# Designing a minibinder for a Caldivirga Roadblock/LC7 family protein

Target, the Caldivirga Roadblock/LC7 family protein: MEVSGLRSEINRLLQSELDDVDGIIAVALVSTNGLPLGFVQRGNLNISSVDLSLFSTLMTNVINRIRRINPDSWFINFKHRVVIINGDQYSVIIINNNDLSIIAVFENYVDINILTYRLINDLDLLSNLISGPLGK

Starting binder: MKKLSKEEFKEFAKETLYEIAQKVKKKHPKALEEFSKNMRAKEVELFAGEDKRIIFFKLESGNTVRIEFPN

Modelled complex:
């Protein structure tokens, strides 16, 4: 089920991250099912929301399998999972909770601690925004 | 199944990353070309801090993958 006004609000929030953080190249929001909910990008990159959704799904599967084999209570209760993949020109950060994933592609000079903080806050806001209209 | 040793867990994590990355690569061979190159890890480190846990993968390609569980 799709809500056009909701998608516009999602994209406005994602666009504000591109506007506010110079090194961000693309930002996507996807559901845990892989449904693309929002996508914004800067310029003409060969990065698609489908690619980001697949990468998010890949990393979610990795996390879930690793969690099932937990060495000595190493994993504690956590609200978010953060994945950072460092590439040659760009890096990818994926932050998810139980409902949604936010994915950003960014240049390697970006302060990862600041970016992580911003995106966690965005994810929490978006989760609250979406939880009411996305009943199944 | 018994709990894995730390070294067994690291090997499991490396195998899991590679296996799942290969499945995505087979379905979408062009997806994220910069990041979908060899996802085989040569080394895994585990860090436990006061506020978070980190699984750190050093890949054969020279790239890295880091999974954090912040509180």
């Amino acid at each position: 089920m799709e809500v056009s006004g909701l998608r516009s609000e999602i994209n406005r929030l994602l666009q504000s991250e591109l506007d506010d953080v110079d090194g961000i190249i693309a930002v996507a929001l996807v559901s845990t099912n892989g449904l693309p909910l929002g996508f914004v990008q800067r310029g003409n990159l060969n990065i698609s929301s489908v690619d980001l959704s697949l990468f998010s799904t890949l990393m979610t599967n990795v996390i879930n399998r690793i969690r099932r084999i937990n060495p000595d209570s190493w994993f504690i209760n956590f609200k978010h999972r953060v994945v950072i993949i460092n590439g040659d020109q760009y890096s990818v950060i994926i932050i998810n909770n139980n409902d949604l994933s936010i994915i950003a592609v960014f240049e390697n000079y970006v302060d990862i601690n600041i970016l992580t903080y911003r995106l966690i806050n965005d994810l929490d806001l978006l989760s609250n925004l979406i939880s009411g209209p996305l009943g199944k | 199944m018994k709990k894995l040793s730390k070294e067994e867990f690291k090997e499991f994590a490396k195998e899991t990353l590679y296996e799942i990355a290969q499945k995505v690569k087979k379905k979408h061979p062009k997806a994220l070309e910069e990041f979908s190159k060899n996802m085989r890890a040569k080394e895994v480190e585990l860090f436990a801090g006061e506020d978070k846990r980190i699984i750190f993968f050093k890949l054969e390609s020279g790239n890295t993958v880091r999974i954090e569980f912040p509180n």

All structures and effects here are computed predictions, not measurements.

## 1. What do K25L and P70V do?

Prediction: The modelled interaction gets stronger, and both mutations are kept. Binder position 25, in helix 1, has no lasting target contact as either residue. In strand 3, Pro70 rests against target His80 and Val82, whereas Val70 forms backbone hydrogen bonds with target Lys79 and His80. Valine supplies the backbone NH that proline lacks, which plausibly extends the strand pairing, though this mutant cannot separate the two mutations.

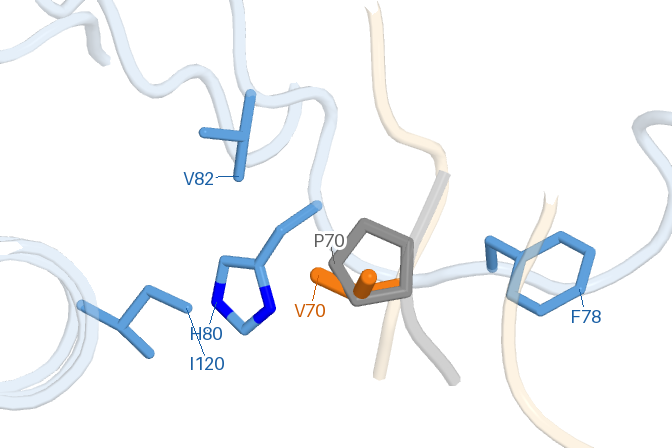
P70V near target Phe78, His80 and Val82, with the old side chain gray, the new one orange and the target blue. Throughout, dashed lines are the polar contacts of just the one model drawn; the text follows the consensus of the predictions, so the two can differ.

## 2. How does F69R affect the design?

Prediction: This mutant is a poorer predicted binder than the best design so far. Phe69, in strand 3, nestles among target Ile63, Arg67, Phe75, Phe78 and Arg81. Arginine hydrogen-bonds to the Phe75 backbone but loses Ile63 and brings positive charge near both target arginines. Repulsion and weaker hydrophobic packing are likely causes.

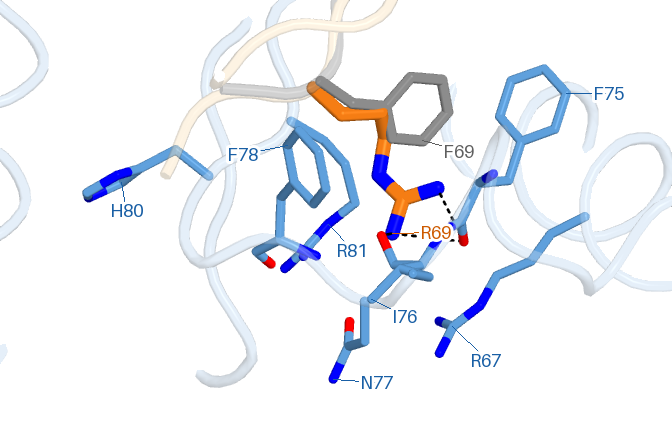
F69R with target Arg67, Phe75, Phe78 and Arg81.

## 3. What follows from L17A?

Prediction: Predicted binding is greatly reduced. Leu17, in helix 1, only grazes target Met59 and Val62, and alanine still grazes Val62. Binder Glu34 and Lys37 also lose contacts at the target's Asp88 loop. These changes hardly explain so large a drop; leucine may support the binder's own core.

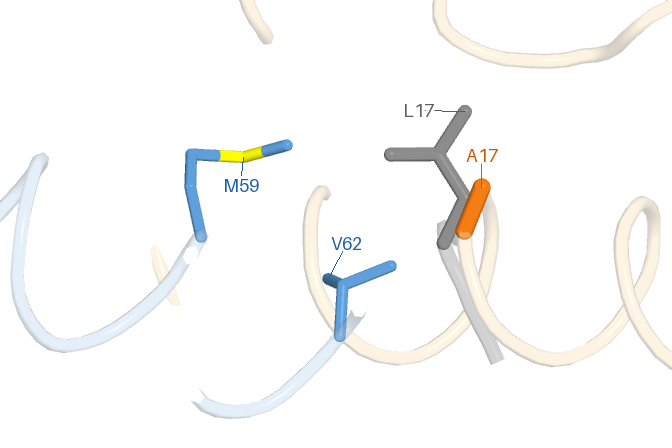
L17A with target Met59 and Val62.

## 4. What happens with E34T and N71S?

Prediction: Predicted binding is essentially unchanged, so neither is kept. Glu34, in helix 2, hydrogen-bonds to the target's loop backbone but lies near negatively charged Asp88. Threonine sheds that charge and those bonds, resting against target Tyr90. At the binder's end, Ser71 loses the hydrogen bonds of Asn71 to target Lys79 and His80. Gains and losses may cancel.

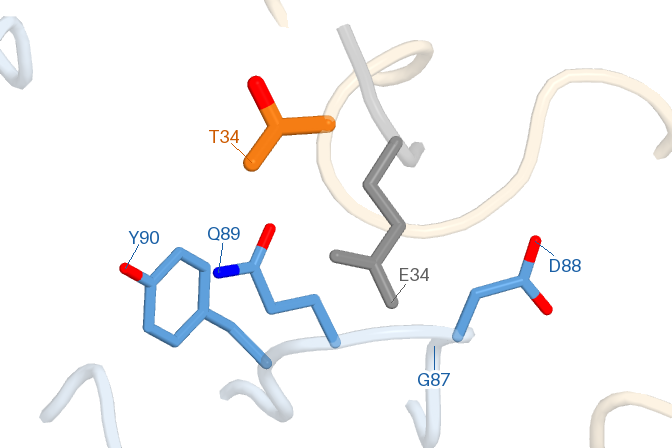
E34T with target Gly87, Asp88, Gln89 and Tyr90.

## 5. What is the effect of V70P?

Prediction: The modelled interaction gets weaker, and valine stays. With proline restored, binder positions 70 and 71 both lose their hydrogen bonds to target Lys79 and His80. Because Leu25 is still present, this mutant isolates the benefit of Val70, probably its ability to continue the strand pairing.

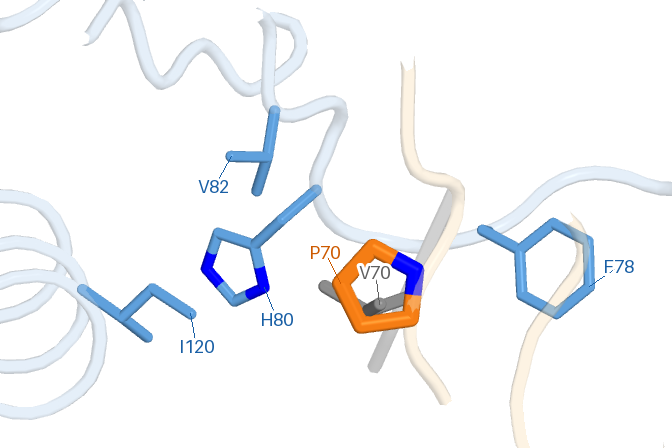
V70P with target Phe78, His80 and Val82.

## 6. How does F47H fare?

Prediction: Predicted binding stays about level, and the mutation is not adopted. In binder strand 1, phenylalanine and histidine alike only brush target Trp74, so a more polar ring has little packing to disturb.

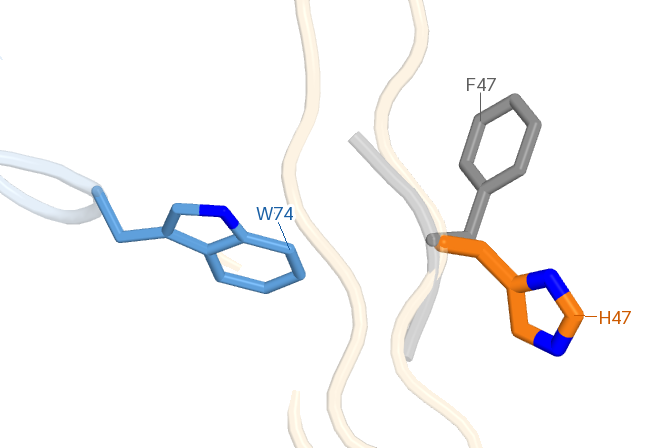
F47H with target Trp74.

## 7. What does E34P do?

Prediction: This mutant is a better predicted binder and becomes the best design so far. Pro34 gives up glutamate's hydrogen bonds and only skims target Asp88, Gln89 and Tyr90. Nearby, binder Leu32 gains target Leu58, and binder Phe35 trades Ile85 and Ser91 for Val105. Removing the charge beside Asp88 may help, but the Thr34 mutant also did that without net gain. Proline may additionally settle helix 2 into a better position.

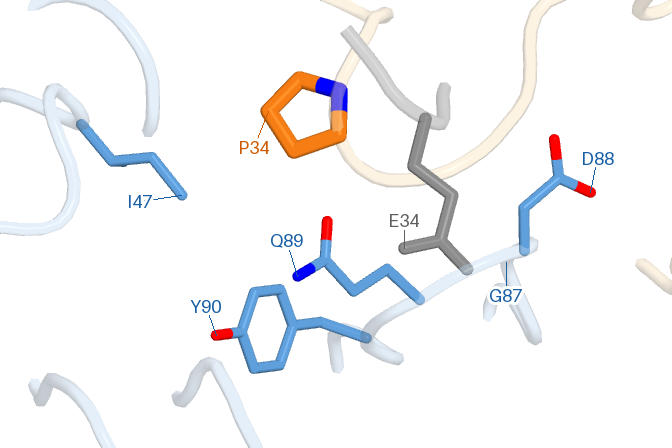
E34P with target Gly87, Asp88, Gln89 and Tyr90.

## 8. What comes of F35E and V70L?

Prediction: The modelled interaction gets much weaker. Phe35, in helix 2, fills a hydrophobic patch of target Phe55, Tyr90, Val92 and Val105. Glutamate, costly to bury, makes only glancing contact with Asp88, Gln89 and Tyr90. Leu70 retains the backbone bonds and adds target Val82, so F35E is the likelier cause, although it is not tested alone.

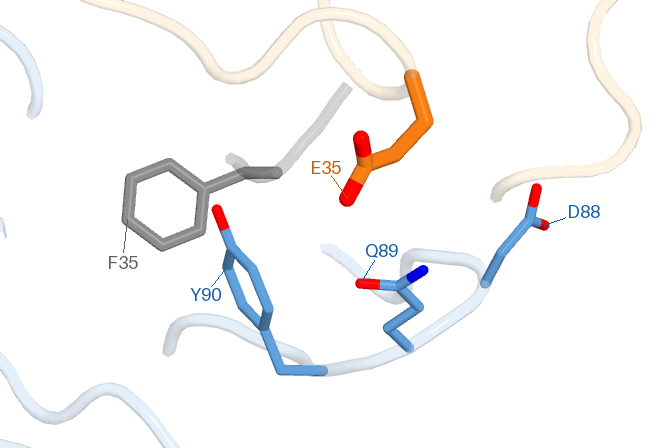
F35E near target Asp88, Gln89 and Tyr90, with the old binder laid onto the new pose.

## 9. How do I55F and E68W affect the design?

Prediction: Predicted binding is reduced. In binder strand 2, Ile55 touches target Ile66, Trp74 and Phe75; phenylalanine loses Trp74. In strand 3, Trp68 keeps glutamate's backbone pairing with target Val82 and adds packing against Val82 and Thr116. Either bulky ring could fit poorly.

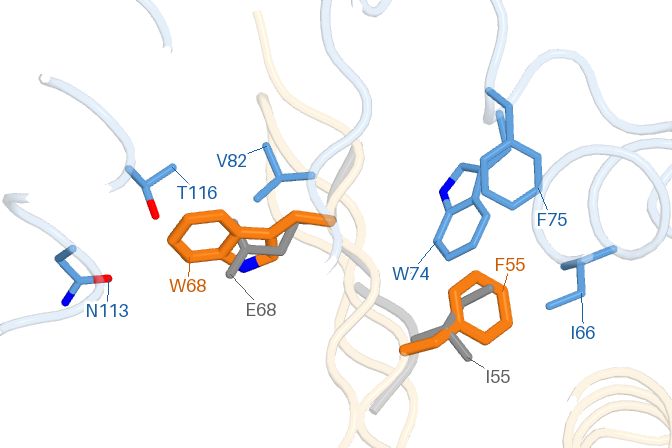
I55F and E68W with target Ile66, Trp74, Phe75, Val82 and Thr116.

## 10. What happens with F47S?

Prediction: There is no appreciable change in predicted binding, and Phe47 stays. Serine, like phenylalanine, has only marginal contact with target Trp74, while binder Ala48 and Arg53 lose contacts there. Together with the histidine result, this suggests a tolerant position.

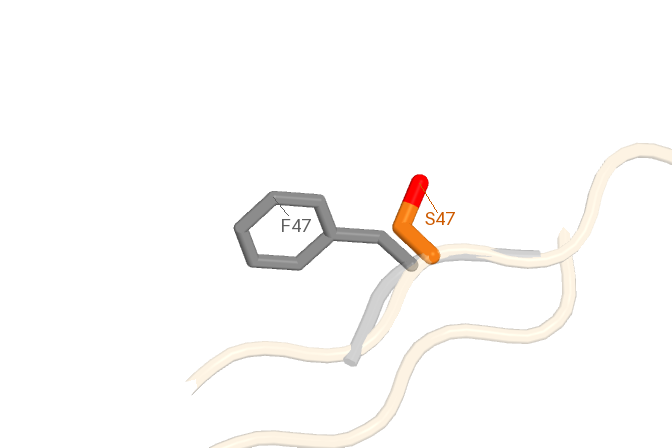
F47S, with no target residue close enough to be drawn.

## 11. What do I20V, V24T and F56L do?

Prediction: The modelled interaction holds roughly steady, and none is kept. In helix 1, Val20 retains isoleucine's contacts with target Leu58 and Val62 but exchanges Asn61 for Arg65. Thr24 meets Leu58 just as valine does. Binder position 56, in strand 2, stays clear of the target. These conservative swaps largely preserve the packing.

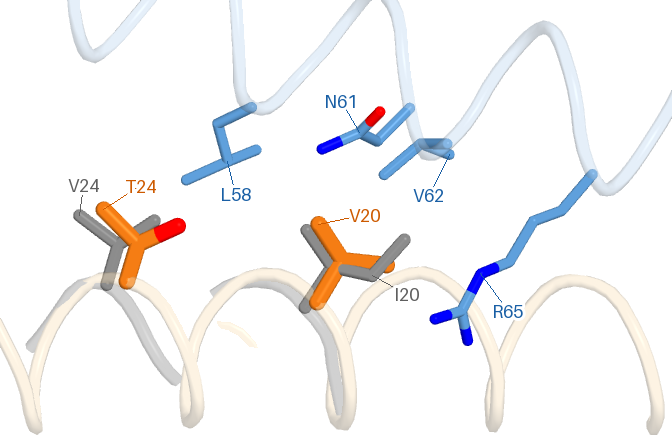
I20V and V24T with target Leu58, Asn61, Val62 and Arg65.

## 12. What follows from I20V, K23E and S36I?

Prediction: Predicted binding is improved, and all three are carried forward. In helix 1, Glu23 replaces lysine's like-charge encounter with target Arg65 by a salt bridge, while binder Glu19 loses its own. Val20 keeps isoleucine's partners and adds Arg65. In helix 2, Ile36 reaches target Leu58, where serine has no steady contact. Charge matching and added hydrophobic packing are both plausible contributors, but neither is isolated.

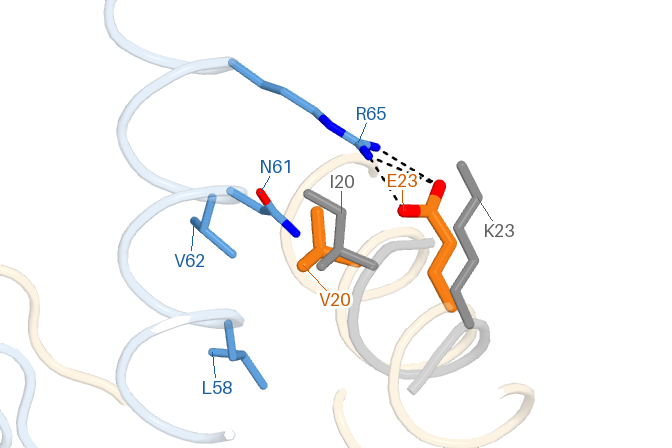
I20V and K23E with target Leu58, Asn61, Val62 and Arg65.

## 13. How do L17A and A48M fare?

Prediction: This mutant is a far poorer predicted binder. Met48, in strand 1, lies against target Trp74 and Phe75, where alanine only brushes Trp74. Ala17 grazes target Val62 as leucine does, but binder Phe12 and Thr16 lose target Arg65 and Val62, respectively. Given its earlier large effect alone, L17A is the main suspect, perhaps by unsettling helix 1.

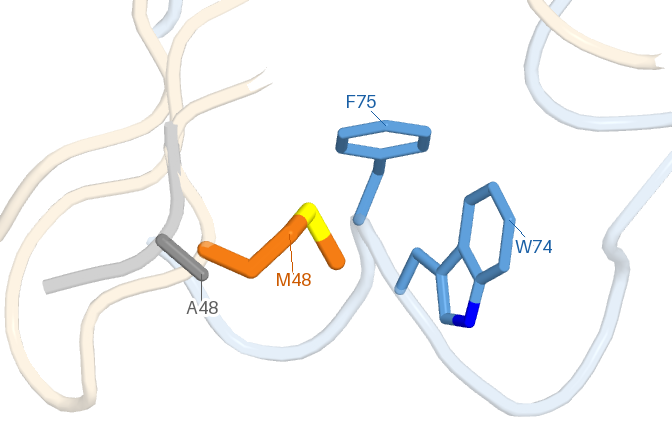
A48M with target Trp74 and Phe75.

## 14. What is the effect of T16S, F57L and F69V?

Prediction: The modelled interaction weakens. In helix 1, Ser16 keeps target Arg65 but loses threonine's contacts with Val62 and Ile66. Val69 no longer reaches target Ile63, echoing the arginine mutant. Binder position 57, in strand 2, has no regular target contact either way. Smaller side chains probably leave the interface underfilled, though the blame cannot be divided.

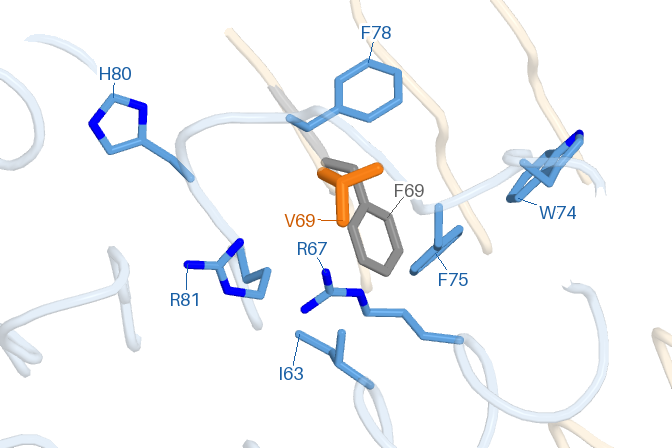
F69V with target Ile63, Phe75, Phe78 and Arg81.

## 15. What happens with F35I, N63Q and N71V?

Prediction: Predicted binding is about the same, so none is adopted. Ile35 preserves phenylalanine's contacts with target Phe55, Tyr90 and Val92, suggesting that an aliphatic side chain can serve here. In strand 3, Gln63 keeps the hydrogen bond to target Asp88 but loses Asn86. Val71 retains target Phe78 while dropping asparagine's hydrogen bonds.

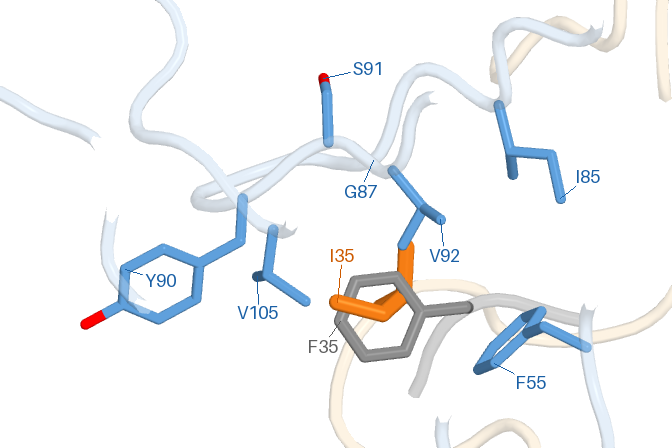
F35I with target Phe55, Tyr90, Val92 and Val105.

## 16. What do K3N, F12W and L17M do?

Prediction: Predicted binding is reduced. Binder position 3, in a loop, stays off the target. In helix 1, Trp12 adds target Ile66 to phenylalanine's Arg65 and Ile69, and Met17 presses against Met59 and Val62, where leucine only grazes Val62. However, binder Thr16, Val20 and Ile55 each lose a partner. The new side chains may shift the helix, but no single cause is established.

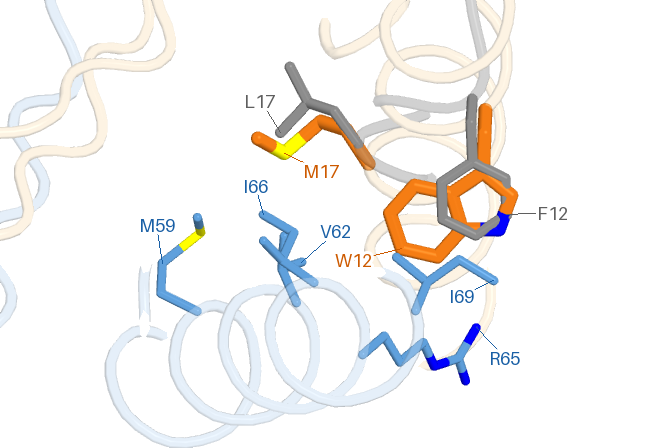
F12W and L17M with target Met59, Val62, Arg65, Ile66 and Ile69.

## What does this target want from a binder?

The best design overall is mutant 12, a far better predicted binder than the start, carrying I20V, K23E, K25L, E34P, S36I and P70V.

Final binder: MKKLSKEEFKEFAKETLYEVAQEVLKKHPKALEPFIKNMRAKEVELFAGEDKRIIFFKLESGNTVRIEFVN

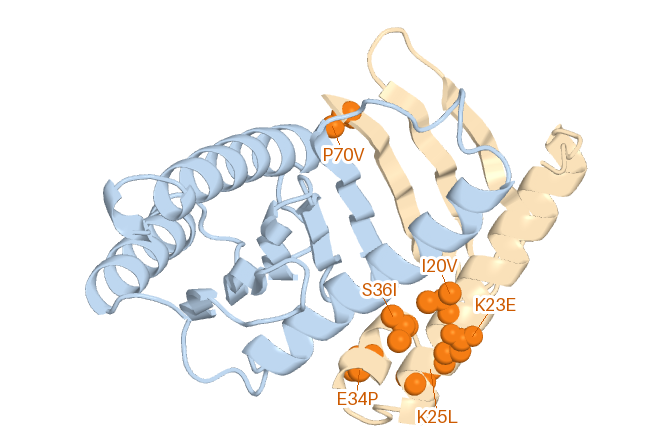
The final complex, target pale blue and binder pale orange, with side chains that differ from the start as orange spheres.

The predictions favor an unbroken binder strand 3 paired with the target backbone from Lys79 to Asn86, with valine rather than proline at position 70. They favor Phe69 reaching target Ile63, Phe75 and Phe78, and a sizeable hydrophobic residue at binder position 35, phenylalanine or isoleucine, against target Phe55, Tyr90 and Val92.

Along the target's helical face, the favored binder retains Phe12, Thr16 and Ile55, and combines Val20 and Ile36 against Leu58 with Glu23 opposite Arg65. Binder Pro34 is preferred beside the target's Asp88 loop, and Leu17 matters despite its sparse contacts. Binder position 47 is permissive.

The predictions disfavor alanine at binder position 17, positive charge at 69 and probably negative charge at 35. Mutants with bulkier rings at 12, 55 and 68 also fare worse, though only combinations are tested, so extra contacts alone do not ensure stronger predicted binding.